Tuning a nanobody against a GntR family regulator

The target is a GntR family transcriptional regulator from a Verrucomicrobiota bacterium, possibly just one domain of it: MNREWNDTQPIYRQLRDRGVHMILDGVLKEGDPLPSVRNVAAEFRVNPLTVLKAYQQLVHEDLVEMRRGLGMFVKAGARALLLKGERQKFLN

The starting binder is this nanobody: QVQLVESGGGSVQPGGSLRLSCVVSGYYSGVDFMGWFRQVPGKGLEWVSGIDTRTGSTYYADSVKGRFTISQDNAKNTVYLQMNSLKPEDTAMYYCAAFFDHPSENRLTYYWGKGTQVTVSS

The site on the target includes a stretch from Pro33 to Asn39, a helical face carrying Leu49, Leu52, Tyr55 and Gln56, and a hairpin from Met66 to Phe73. The nanobody meets it with its three binding loops, CDR1 to CDR3, and part of its framework. Residues are numbered sequentially along each chain, without an antibody numbering scheme.

Every structure and outcome here is computed, with nothing measured in a lab. Each round mutates the best design so far, called the reference, and is compared with it.

1. Phenylalanine in place of Tyr111, in CDR3, is predicted to be harmless. Either ring rests against the target's Gly69, so the hydroxyl seems dispensable. A tie leaves the reference as it is.

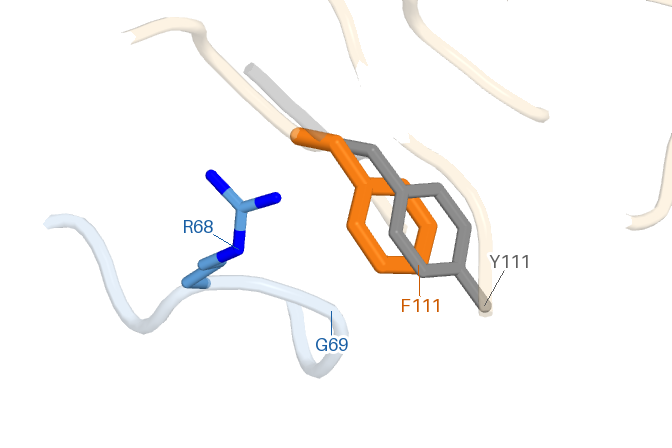
Phenylalanine (new, orange) in place of Tyr111 (old, gray), with the target's Arg68 and Gly69 in blue. Throughout, dashed lines are the polar contacts of just the one model drawn; the description keeps to bonds found in a majority of the models.

2. Serine in place of Gly30, in CDR1, leaves the modelled interaction about the same. Neither residue keeps up any contact with the target.

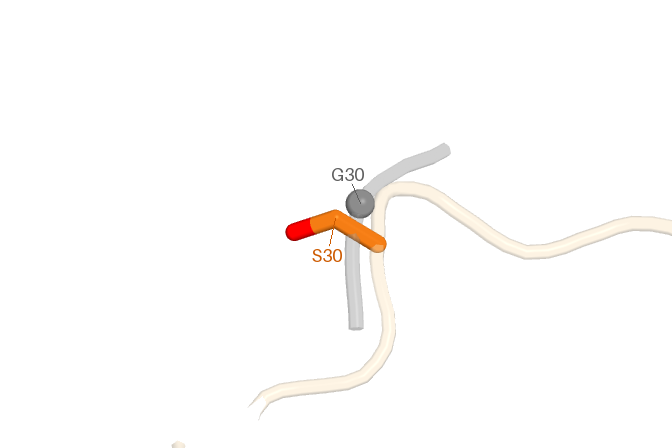
Serine in place of Gly30, with no target residue near enough to show.

3. With lysine in place of Arg107, in CDR3, predicted binding holds steady. Arginine lies against the target's Pro33 and hydrogen-bonds to the backbone of its Leu70. Lysine keeps the charge but only grazes target residues Leu34 to Ser36, which suggests that arginine's contacts add little.

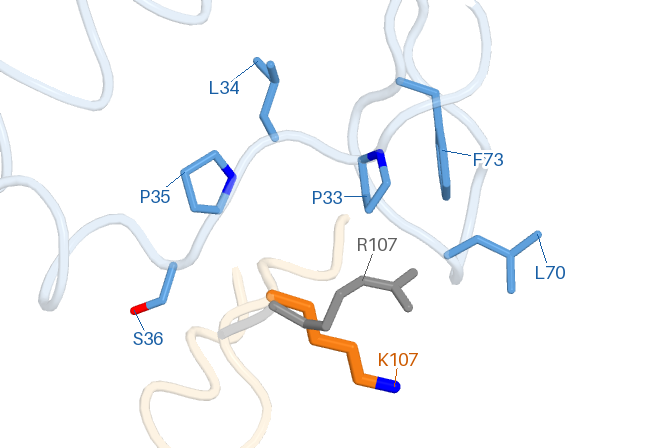
Lysine in place of Arg107, near the target's Pro33 to Ser36 and Leu70.

4. Valine in place of Arg107 is also predicted to be harmless. It keeps the contact with the target's Pro33 while giving up the charge and the hydrogen bond, so neither appears necessary.

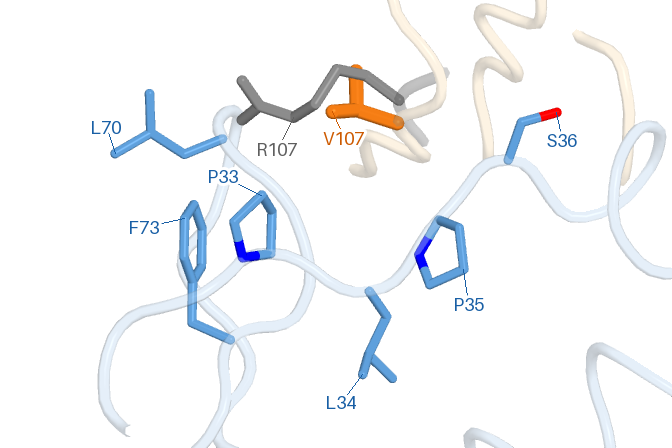
Valine in place of Arg107, near the target's Pro33 and Leu70.

5. Asparagine in place of Thr58, in CDR2, and methionine in place of Leu108, in CDR3, are together predicted to strengthen binding. Position 58 only brushes the target's Leu49 either way, and Met108 meets the target's Val37 and Tyr55 as leucine did. Among several shifts elsewhere, the binder's Tyr59 gains a hydrogen bond to the target's Gln56. Flexible methionine may fit the hydrophobic patch better, but this round cannot separate the mutations. Both enter the reference.

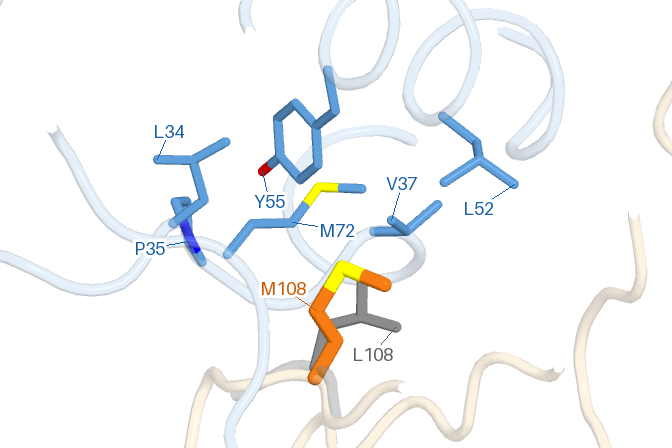
Methionine in place of Leu108, among the target's Val37, Leu52, Tyr55 and Met72.

6. Tyrosine in place of Phe99, in CDR3, makes little difference to predicted binding. The ring still touches the target's Leu52 and Met72, and the hydroxyl adds a hydrogen bond to its Gln56. That bond may only repay the cost of taking a polar group out of water.

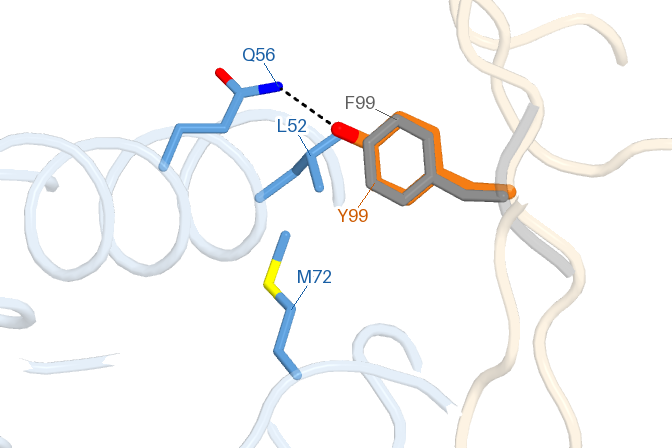
Tyrosine in place of Phe99, with the target's Leu52, Gln56 and Met72.

7. Tryptophan in place of Tyr111 is predicted to be neutral. The larger ring reaches the target's Arg68 as well as Gly69, with no evident benefit from the added contact.

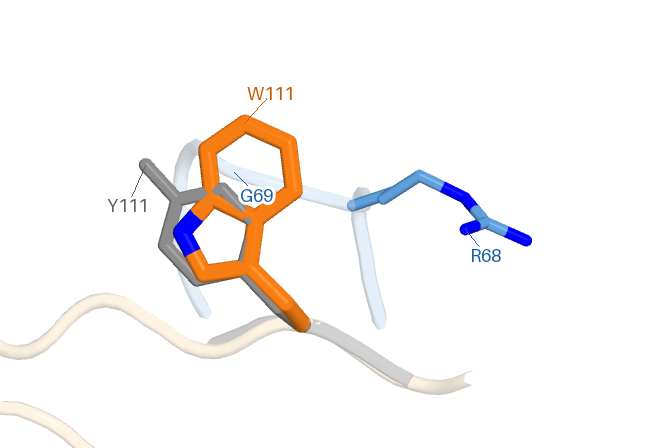
Tryptophan in place of Tyr111, beside the target's Arg68 and Gly69.

8. With leucine in place of Phe33, in CDR1, and histidine in place of Arg54, in CDR2, the modelled interaction gets much weaker. Phe33 covers the target's Val37, Pro48, Leu49 and Leu52, whereas leucine reaches only Leu49 and Leu52. His54 makes no lasting contact, although it removes a positive charge from beside the target's Arg38, which ought to help. Lost hydrophobic coverage is therefore a plausible cause, but neither mutation is tested alone. Both are dropped.

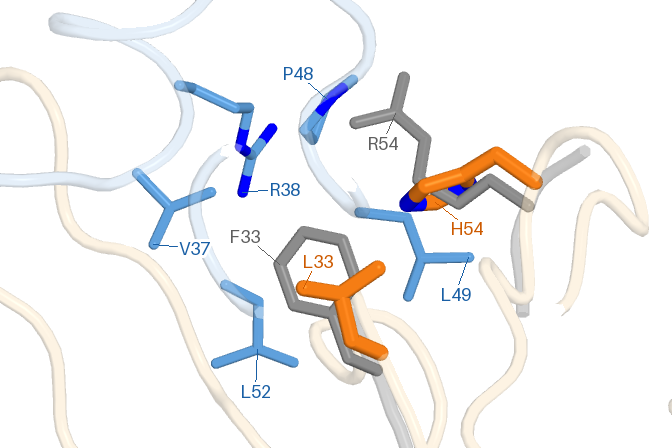
Leucine in place of Phe33 and histidine in place of Arg54, with the target's Val37, Arg38, Pro48, Leu49 and Leu52.

9. Methionine in place of Tyr110, in CDR3, is predicted to stabilize the complex. It keeps tyrosine's contact with the target's Met66 and the backbone hydrogen bond to Gly69, and also settles against Gly71 and Met72 of the same hairpin. The binder's framework residues Phe37 and Trp112 now touch Met66 too. A slim, flexible chain may let the surfaces close more snugly. Met110 joins the reference.

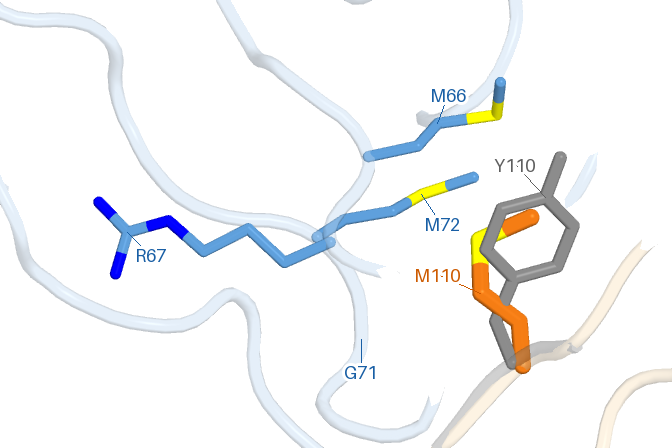
Methionine in place of Tyr110, with the target's Met66, Arg67, Gly71 and Met72.

10. Methionine in place of Phe33, with valine in place of Ile51 in CDR2, is predicted to be harmless. Met33 loses the target's Pro48 but retains Leu49, Leu52 and, unlike leucine in round 8, Val37. Reaching that valine may matter. Position 51 only skims the target's Leu49 in either form.

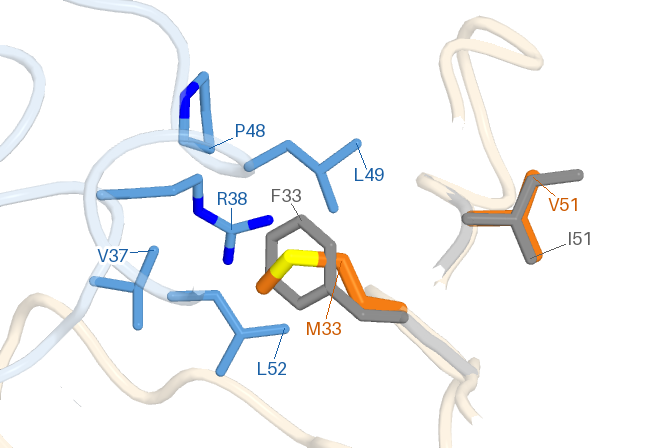
Methionine in place of Phe33 and valine in place of Ile51, near the target's Val37, Pro48, Leu49 and Leu52.

11. Tyrosine in place of Phe33 and glycine in place of Pro103, in CDR3, leave predicted binding about level. Tyr33 covers the target's Val37, Pro48 and Leu52 but lets go of Leu49. Gly103 loses proline's contact with the target's Arg38, yet keeps the hydrogen bond to its Asn39, which needs only the binder's backbone.

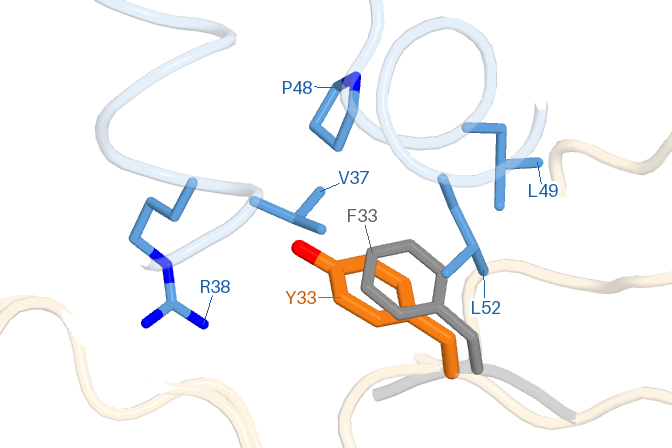
Tyrosine in place of Phe33, with the target's Val37, Pro48, Leu49 and Leu52.

12. On its own, tyrosine in place of Phe33 is again predicted to be neutral. The ring makes the same contacts as in round 11, so that tie probably did not hide a gain cancelling a loss.

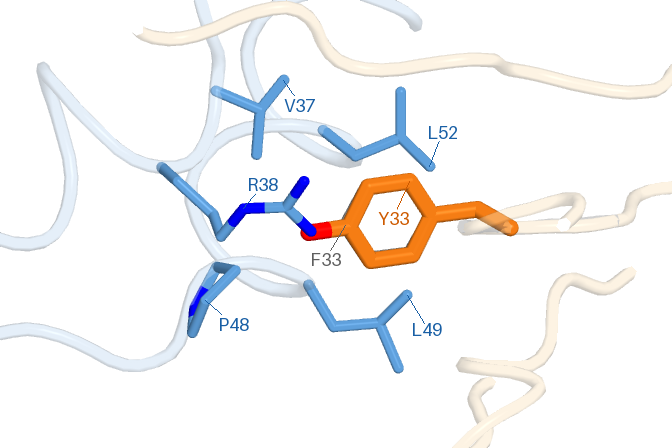
Tyrosine in place of Phe33, near the target's Val37, Arg38, Pro48 and Leu52.

13. Alanine in place of Asp101 and lysine in place of Asn106, both in CDR3, are predicted to be very harmful. In the reference, Asp101 hydrogen-bonds to the target's Ser36 and the backbone of Val37 and Arg38, at the start of a helix, where a negative charge is typically welcome. Asn106 bonds to the target's Ser36 backbone and to Asn39. The mutant cannot be placed reliably on the target, so its contacts are unknown. Loss of this polar network is a likely explanation, and the pair is discarded.

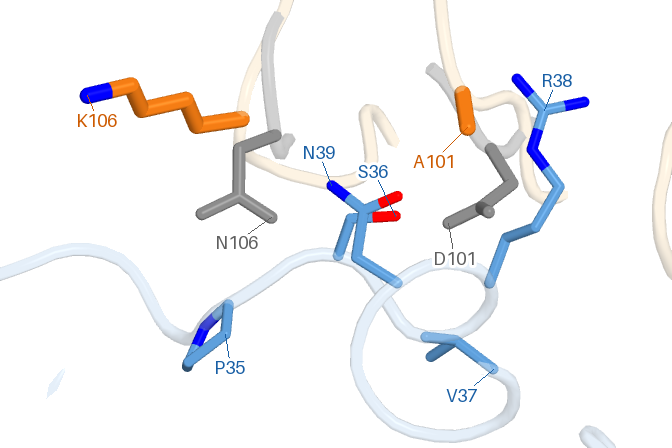
Alanine in place of Asp101 and lysine in place of Asn106, with target residues Pro35 to Asn39.

14. Isoleucine in place of Val31, in CDR1, has no clear effect on the modelled interaction. Neither side chain engages the target consistently.

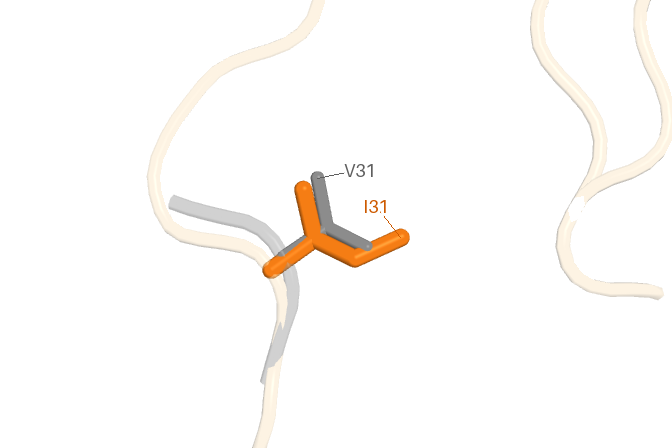
Isoleucine in place of Val31, with no target residue close enough to draw.

15. Threonine in place of Asn58, which undoes part of round 5, is predicted to be harmless. Both residues make only glancing contact with the target's Leu49. This points to Met108 as the likelier source of the earlier gain, though the reference keeps Asn58.

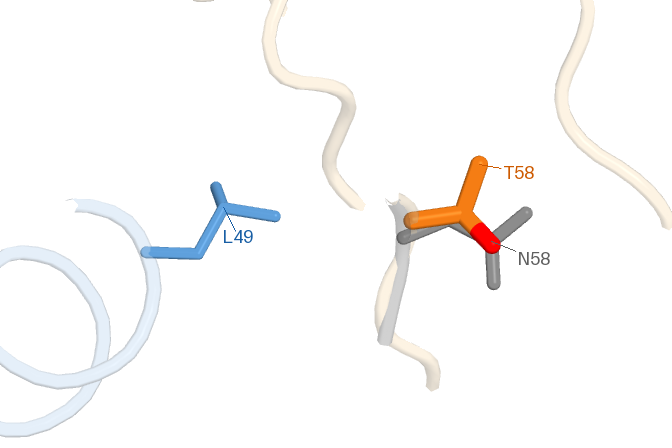
Threonine in place of Asn58, near the target's Leu49.

16. Alanine in place of Arg54 and glutamine in place of Met110 leave predicted binding much as it was. Ala54 removes the like charge near the target's Arg38 and makes no stable contact. Gln110 still lies against the target's Met66 and Gly71, trading contact with Met72 for hydrogen bonds to the backbone of Arg67 and Gly71. The effects could offset each other, but Arg54 looks replaceable, which adds suspicion on Leu33 in round 8.

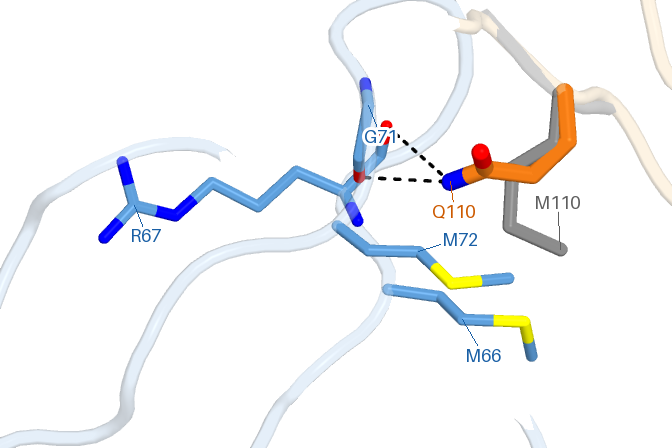
Glutamine in place of Met110, with the target's Met66, Arg67, Gly71 and Met72.

17. With tyrosine in place of Pro103 and arginine in place of Thr109, both in CDR3, the modelled interaction scarcely changes. Tyr103 loses touch with the target's Arg38 but keeps its backbone bond to Asn39. Arg109 lies along the target's Gly69 and Leu70 as threonine did, and adds a hydrogen bond to the Gly69 backbone.

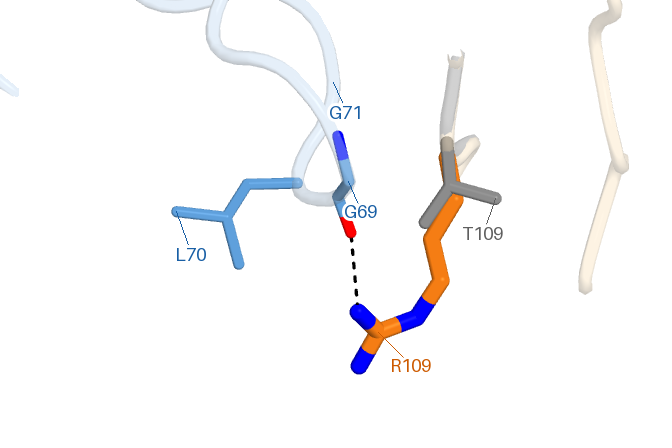
Arginine in place of Thr109, beside the target's Gly69, Leu70 and Gly71.

18. Valine in place of Ser57, in CDR2, and serine in place of Asp101 are predicted to weaken binding. Val57 turns a marginal contact with the target's Leu49 into a firm one. Ser101, however, loses aspartate's hydrogen bonds and hardly reaches the target's Arg38. Serine is probably too short, and it lacks the charge, though valine could share the blame. Neither is kept.

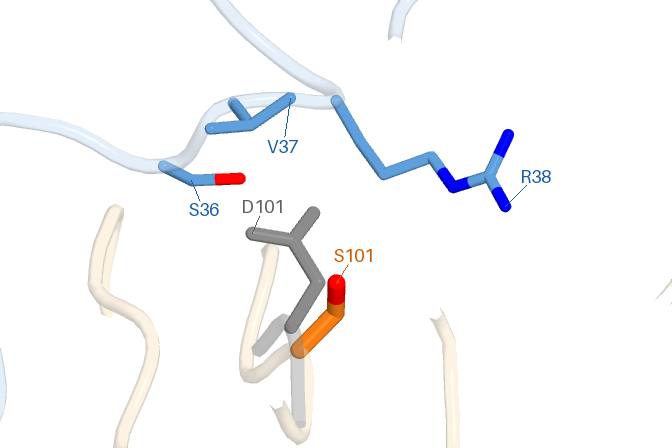
Serine in place of Asp101, with the target's Ser36, Val37 and Arg38.

19. Methionine in place of Pro103 and leucine in place of Met110 are predicted to be harmless. Met103 preserves proline's contacts and also leans on the target's Asn39. Leu110 matches methionine against the target's Met66, Gly71 and Met72, suggesting that the sulfur is not essential.

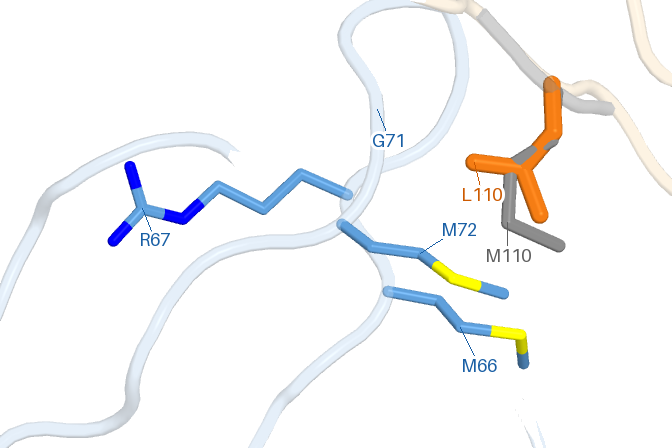
Leucine in place of Met110, with the target's Met66, Arg67, Gly71 and Met72.

The best design overall is the reference from round 9, with asparagine in place of Thr58 and methionine in place of both Leu108 and Tyr110. It is predicted to bind more strongly than the starting nanobody, and its interface is modelled with confidence.

Its sequence is: QVQLVESGGGSVQPGGSLRLSCVVSGYYSGVDFMGWFRQVPGKGLEWVSGIDTRTGSNYYADSVKGRFTISQDNAKNTVYLQMNSLKPEDTAMYYCAAFFDHPSENRMTMYWGKGTQVTVSS

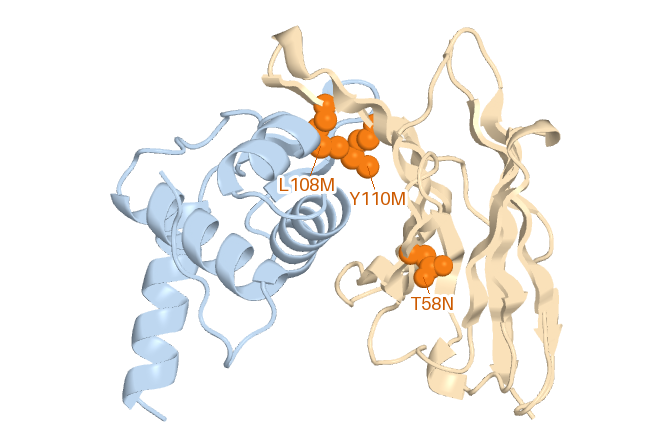
The final complex, with the target in pale blue, the binder in pale orange and the side chains that differ from the start as orange spheres.

So what does this target want from a binder? The predictions favor a precise polar match to its Ser36 to Asn39 stretch, supplied by the binder's Asp101 and Asn106. Both designs lacking Asp101 fare worse, although each carries a second mutation.

Around that anchor, they favor well-fitted hydrophobic side chains. Binder position 33 accepts phenylalanine, tyrosine or methionine, all of which span the target's Val37 and Leu52. Methionine appears preferable to leucine at 108, facing the target's Tyr55. At 110, against the hairpin, methionine does better than tyrosine, and leucine or glutamine holds up in paired mutations.

Binder positions 103, 107 and 111 tolerate the replacements tried, and an extra hydrogen bond is no guarantee of a predicted gain. The changes to avoid are shortening Asp101 to an uncharged residue, especially alongside lysine at 106, and pairing leucine at 33 with histidine at 54.